Client: The target is the terminase small subunit.

Target sequence: MARATEKKTAAAKKAAPKKKELTKEEQIKKEQRRLRGIFKDLDANKKKLVTPLIDKAAFMSIELDELQKVLEHDGWISEYKNGENQYGTKRSPEADTYIALSKNYAAVIKQLVDLVPEPKRKASRLAALRDE

Starting minibinder: DDEEAEETITSAVLSALDKAEEKGSPDLFELLLEVIRRTLGPAVPEALERYGINPESFGEGAPAFLKAVAEDPSLPELVRRHFAGLYEKALAQ

The predicted pose of the binder on its target:
Amino acid sequence: MARATEKKTAAAKKAAPKKKELTKEEQIKKEQRRLRGIFKDLDANKKKLVTPLIDKAAFMSIELDELQKVLEHDGWISEYKNGENQYGTKRSPEADTYIALSKNYAAVIKQLVDLVPEPKRKASRLAALRDE
Amino acid sequence: DDEEAEETITSAVLSALDKAEEKGSPDLFELLLEVIRRTLGPAVPEALERYGINPESFGEGAPAFLKAVAEDPSLPELVRRHFAGLYEKALAQ
Repeated sequence: MARATEKKTAAAKKAAPKKKELTKEEQIKKEQRRLRGIFKDLDANKKKLVTPLIDKAAFMSIELDELQKVLEHDGWISEYKNGENQYGTKRSPEADTYIALSKNYAAVIKQLVDLVPEPKRKASRLAALRDE
Repeated sequence: DDEEAEETITSAVLSALDKAEEKGSPDLFELLLEVIRRTLGPAVPEALERYGINPESFGEGAPAFLKAVAEDPSLPELVRRHFAGLYEKALAQ
């Protein structure tokens, strides 16, 4: 009696998920590796500075993706009254979090970009000549 | 604080975008575009208000927002062109 229904449930779960659904931690690790590749040219002695920034940026990137999915599904404004007048300046908590988190994420990426040693391509040729 | 005047973190990222393209670093260029999408993108209610887009009609990444960014003369031409491409893809859907 219960065997047939349990088999259907188990089979459905078996068929679908493992390849496509990374866990959140796996998504964060994948993003960390991507960011490490982008900033690989940074000096190795700056690794203690770079590693925490990359870890933060990867985490924030995944959180922003999840918040965006929630906002796409639920909307940006909580609707209470069918009248729709209450949401003039009131955003959902998820929208407020997304705004703050995206600014923090941009700041972390800017800090990483500021650590890139070659902001002046033409000036770097001149600097090399002066050292000679 | 001088960092308060840096409400233009997006502006600093936009500025760095030109440099990433000149260096021929496409992975960094794409990363900077992602940052811009998140700070000026359809998930930012402040951007919706700035472009006069009604949140109810926006529809999460609505083509109207992509077009507004693509037509914003205060943004670099490379960014505007990129968002124009996104707009065209959204219309093809």

All structures and outcomes here are computed, not measured, and real binding may differ.

The first step is V35W. The binder's V35, in helix 2, rests against target Y105 and I109.

Consultant: Predicted affinity is lower, and no reliable binding pose emerges. Tryptophan is probably too bulky for that space.

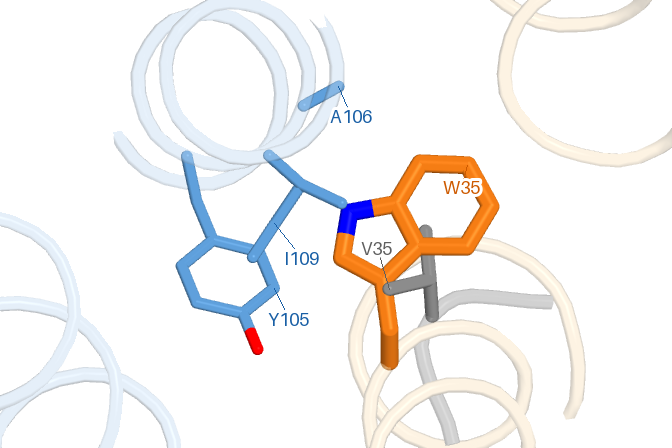
V35W near target Y105, A106 and I109, with the old side chain gray, the new one orange and target residues blue. These views use one predicted model apiece and draw its polar contacts as dashes; the text follows the consensus of the predictions, so the two can differ.

Client: What about D27I? This helix 2 aspartate lies against target I38.

Consultant: The calculation strongly disfavors it and cannot place the binder with confidence. Isoleucine would seem to suit a nonpolar neighbor, so that contact doesn't explain the result.

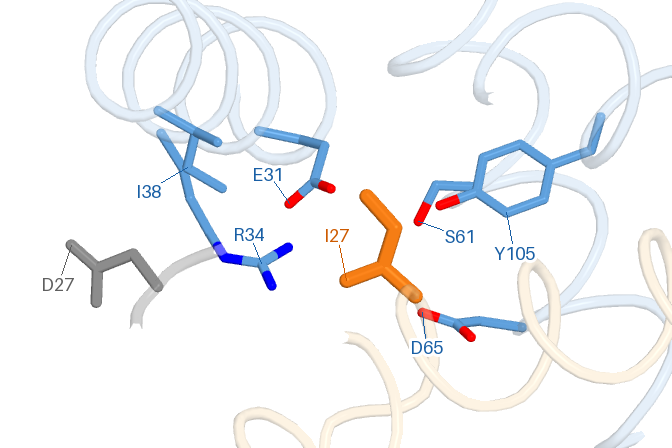
D27I laid onto the parent's pose, near target R34 and I38.

Client: A43L changes a helix 3 residue with no stable target contact.

Consultant: It is predicted to diminish binding, and the pose becomes uncertain. The contacts offer no clear reason.

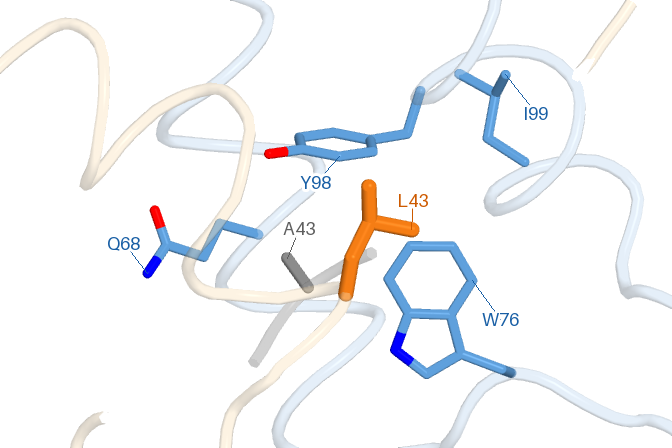
A43L with target Q68, W76, Y98 and I99.

Client: Next is L28A/R38P/E60I. In helix 2, L28 touches target I38 and F39. Binder R38 hydrogen-bonds to target S61 and Y105, touches L64 and forms a salt bridge with D65. E60, in a binder loop, has no lasting contact.

Consultant: Predicted affinity is much lower, with no dependable pose. Proline removes arginine's polar bonds and may distort the helix, while alanine shrinks a nonpolar contact, but their effects can't be separated.

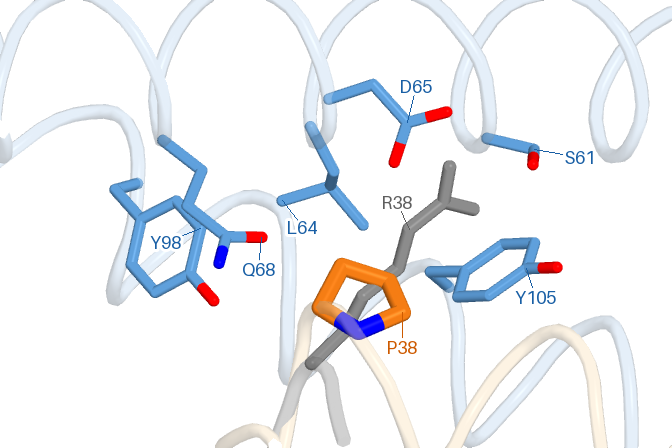
R38P with target S61, L64, D65 and Y105.

Client: And L31F/R38G/V44M? L31, in helix 2, sits among target L35, I38, F39 and I109. R38 makes those polar bonds, and V44, in helix 3, has no regular target partner.

Consultant: This set is strongly disfavored by the calculation, leaving the binder's placement unresolved. Glycine cannot reach target D65, and phenylalanine may crowd the nonpolar patch.

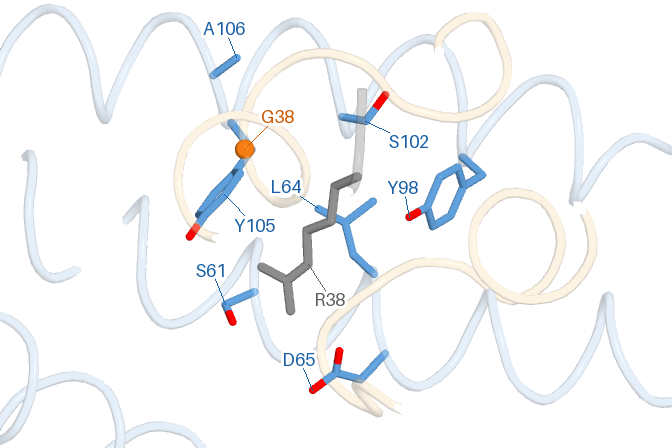
R38G laid onto the parent's pose, near target S61, D65 and Y105.

Client: How does P42L fare? That helix 3 proline only grazes target W76.

Consultant: Predicted affinity is lower, and the pose is unreliable. Proline may help shape the start of helix 3.

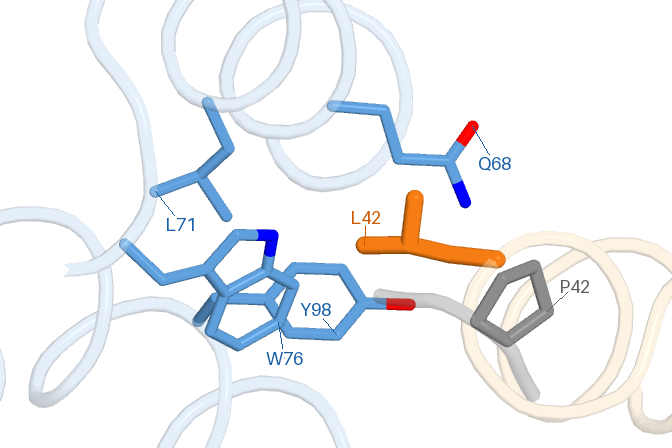
P42L with target Q68, L71, W76 and Y98.

Client: Consider K23Y/L31W/R38E. K23, in helix 1, brushes target V116, E118, P119 and R121. L31 occupies the nonpolar patch, and R38 pairs with target D65.

Consultant: Together they are predicted to diminish binding sharply, and no convincing pose remains. Glutamate probably repels D65 and tryptophan may overfill the patch, though neither is tested alone.

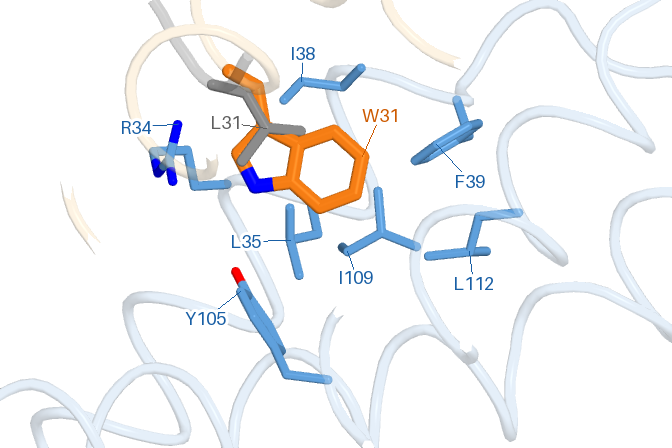
L31W among target L35, I38, F39 and I109.

Client: What does V35A do, at the valine against target Y105 and I109?

Consultant: It is predicted to boost binding, and this variant becomes the parent. A35 keeps both partners as the pose shifts. Binder L28 gains target V116, L28 and L31 leave target I38, and binder A12 leaves target K110. Since tryptophan is disfavored here, a small side chain plausibly lets the helices settle together better.

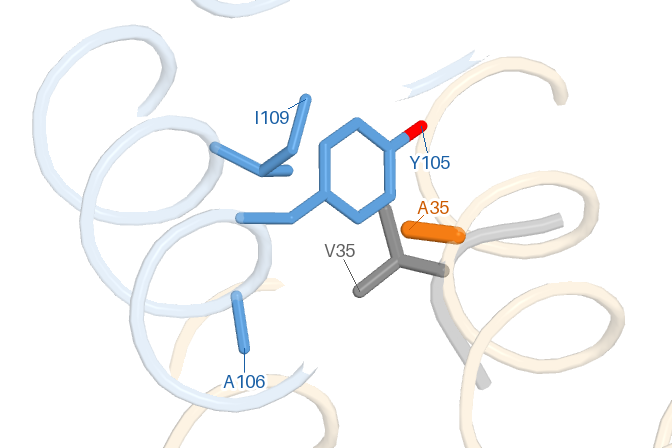
V35A with target Y105, A106 and I109.

Client: On that parent, what about A12L? A12, in helix 1, touches target A106.

Consultant: Predicted affinity is essentially unchanged, so the parent stays. L12 only skims target K110, apparently adding little useful packing.

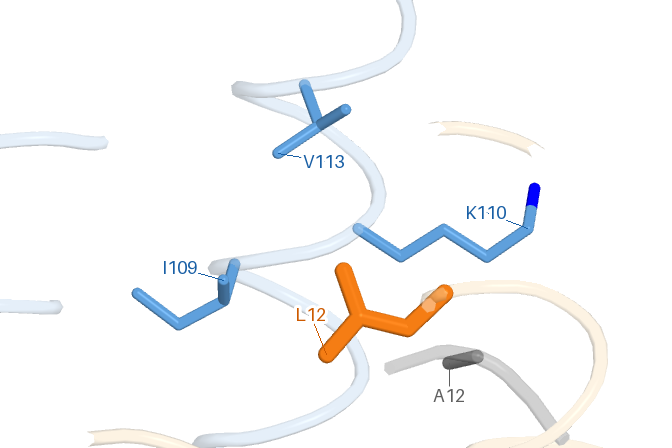
A12L near target I109, K110 and V113, with the parent laid onto the new pose.

Client: Then A5M/E22V/Q93N. In helix 1, A5 lightly touches target I99 and K103, and E22 lies near the like-charged target E118. The binder's terminal Q93 grazes target L129.

Consultant: The calculation strongly disfavors this step. M5 now rests on target I99, V22 brushes P119 and R121, N93 still grazes L129, and binder A90 also meets L129. Added packing and one less repulsion sound helpful, so the contacts don't account for the loss.

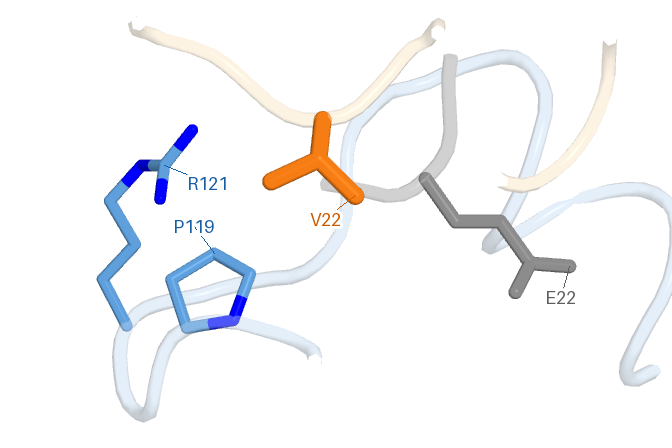
E22V near target P119 and R121, with the parent laid onto the new pose.

Client: What about L31Q/E34R/R38M, all in helix 2? L31 touches target F39 and I109. Binder E34 forms a salt bridge with target R34, close to target E31. Binder R38 bonds to target D65 and Y105, and through backbone to Q68 and Y98.

Consultant: Predicted affinity is far lower, without a trustworthy pose. Losing both salt bridges while putting a polar group in the nonpolar patch is a likely combined cause.

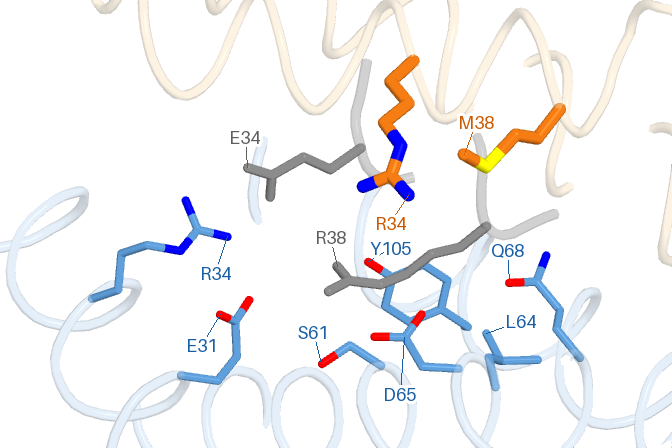
R38M and E34R laid onto the parent's pose, near target E31, R34, D65 and Y105.

Client: And K23L? In this parent, K23 lies against target V116 and hydrogen-bonds to the backbone of V113, D114 and V116.

Consultant: That replacement is predicted to diminish binding. L23 touches target V116 and P119, and in the shifted pose binder K19 bonds to the V116 backbone. Lysine at 23 probably caps exposed carbonyls where the target helix ends, which leucine cannot do.

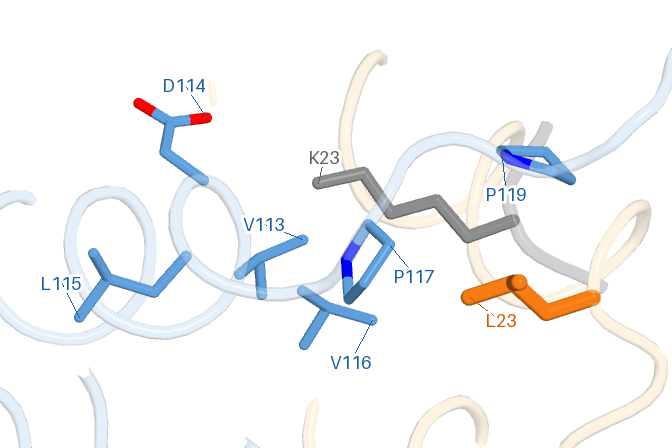
K23L with target V113, D114, V116 and P119.

Client: Next, A16L/L31P/G59M. A16, in helix 1, meets target K110 and V113, L31 meets F39 and I109, and the binder's loop residue G59 has no stable contact.

Consultant: It is heavily disfavored by the calculation, and the binder finds no definite placement. Proline within helix 2 is a natural suspect, although the other replacements may contribute.

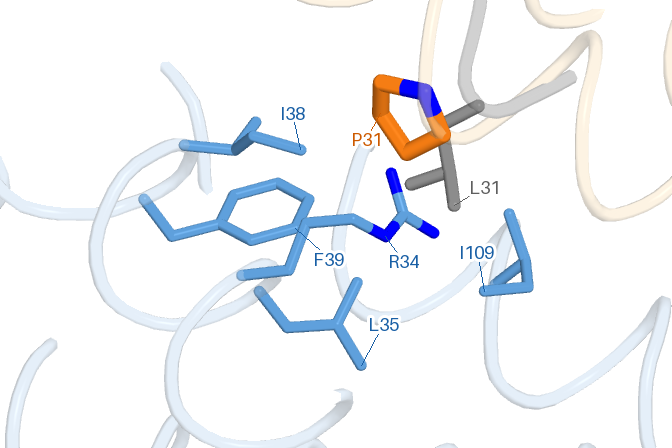
L31P with target L35, I38, F39 and I109.

Client: How about A12L/E21I/L32V? A12 touches target A106. E21, also in helix 1, brushes target S124, R125 and L126, and L32, in helix 2, rests on target I109.

Consultant: Predicted affinity is much higher, and all three carry forward into the new parent. L12 spans target A106, A107 and K110, I21 has no consistent contact, and V32 just reaches I109 and V113. Binder K23 gains target E118, while A16 loses V113. The replacements may jointly improve the fit, but A12L alone is neutral, so none can take the credit.

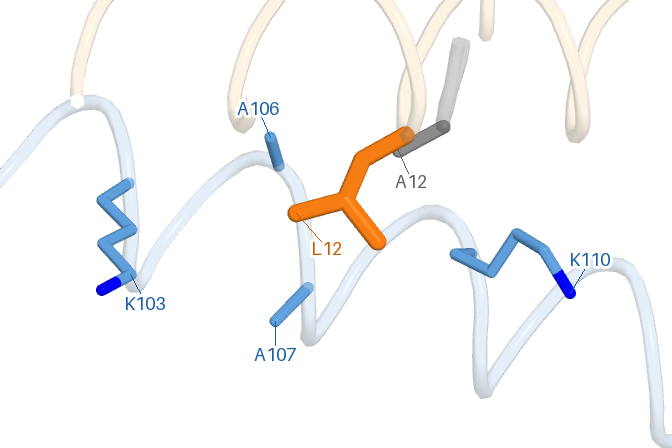
A12L with target K103, A106, A107 and K110.

Client: What does A16L do alone? A16 now touches target K110.

Consultant: The calculation disfavors it. L16 reaches target I109 and K110, and binder K19 gains a salt bridge with D114. But the pose shifts, and binder T8, L12 and V13 lose target K103, A107 and A106, respectively. The extra bulk may lever helix 1 out of position.

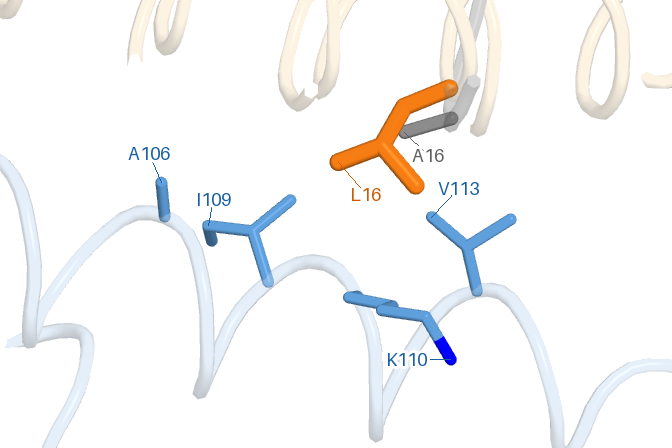
A16L with target A106, I109, K110 and V113.

Client: And L12A/V32F/H82F? L12 covers target A106, A107 and K110, V32 skims I109 and V113, and H82, in helix 5, has no regular target partner.

Consultant: Predicted affinity is about level, and the parent is kept. A12 retains A106 and K110, while neither phenylalanine makes a lasting contact. The pose shifts, giving binder E4 a salt bridge with target K103 while I9 and V13 lose packing. These changes may cancel out.

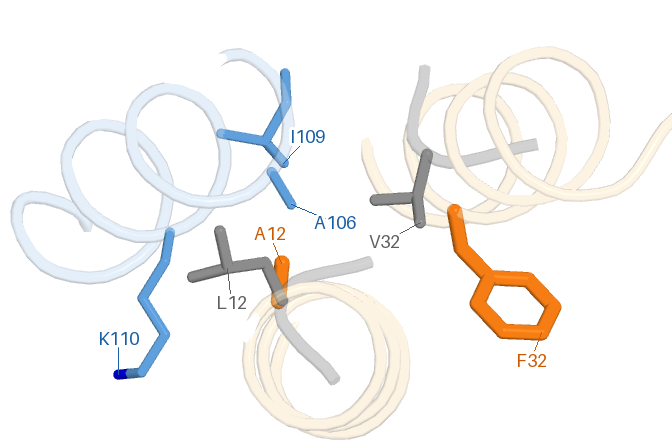
L12A and V32F near target A106, I109 and K110, with the parent laid onto the new pose.

Client: What about L12A/K19L/K23S, all in helix 1? L12 has those same partners, K19 grazes target V113 and D114, and K23 bonds to the target backbone.

Consultant: The calculation shows no clear preference, so the parent stands. In a shifted pose, A12 touches target A106, L19 lies on D114, S23 brushes P119, and binder L31 gains target L35. The new packing may offset the lost lysine bonds.

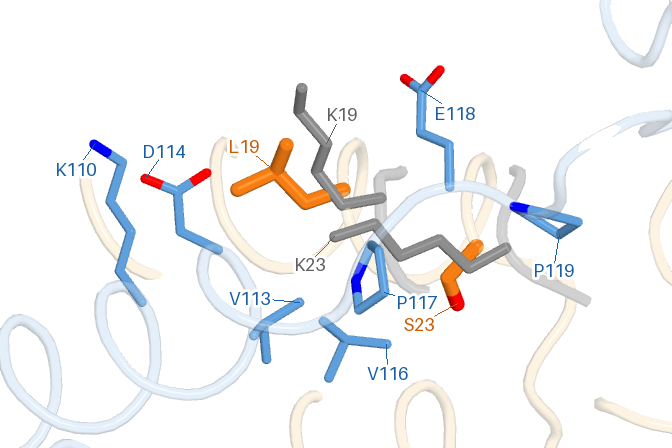
K23S and K19L with target V113, D114, V116 and P119.

Client: Which design comes out best overall?

Consultant: The one carrying A12L/E21I/L32V/V35A. Its predicted affinity is much higher than the starting design's, and its interface is modelled with confidence.

Final sequence: DDEEAEETITSLVLSALDKAIEKGSPDLFELVLEAIRRTLGPAVPEALERYGINPESFGEGAPAFLKAVAEDPSLPELVRRHFAGLYEKALAQ

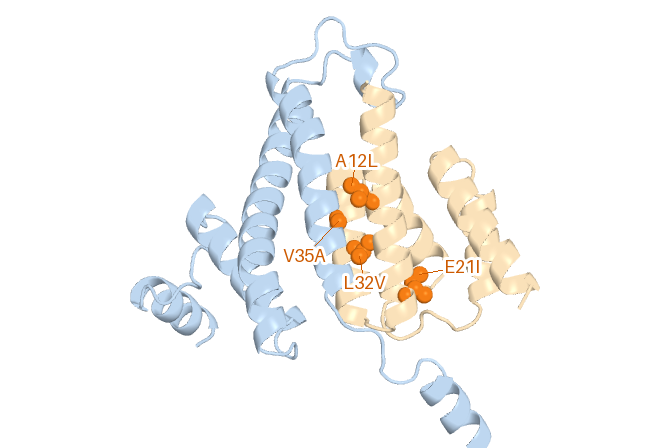
The whole final complex, with the target pale blue, the binder pale orange and side chains that differ from the start as orange spheres.

Client: So what does this target want from a binder?

Consultant: The predictions favor a nonpolar face on helix 2, with L28 and L31 covering target F39, I109, V113 and V116, and a small alanine at 35 against Y105 and I109. Beside them, binder R38 bonds to target D65 and Y105, and binder E34 pairs with target R34. Support for positions 28, 31, 34 and 38 comes only from contacts and combined replacements.

On helix 1, they favor a small residue at 16 and lysine at 23 for the target backbone around V116, though serine is tolerated there alongside other replacements. Position 12, facing target A106, accepts leucine or alanine, and A12L/E21I/L32V is favored as a set.

They argue against bulk at 16 or 35, against D27I, P42L and A43L, and probably against proline in helix 2 or removing R38. Extra nonpolar contact alone does not reliably raise predicted affinity.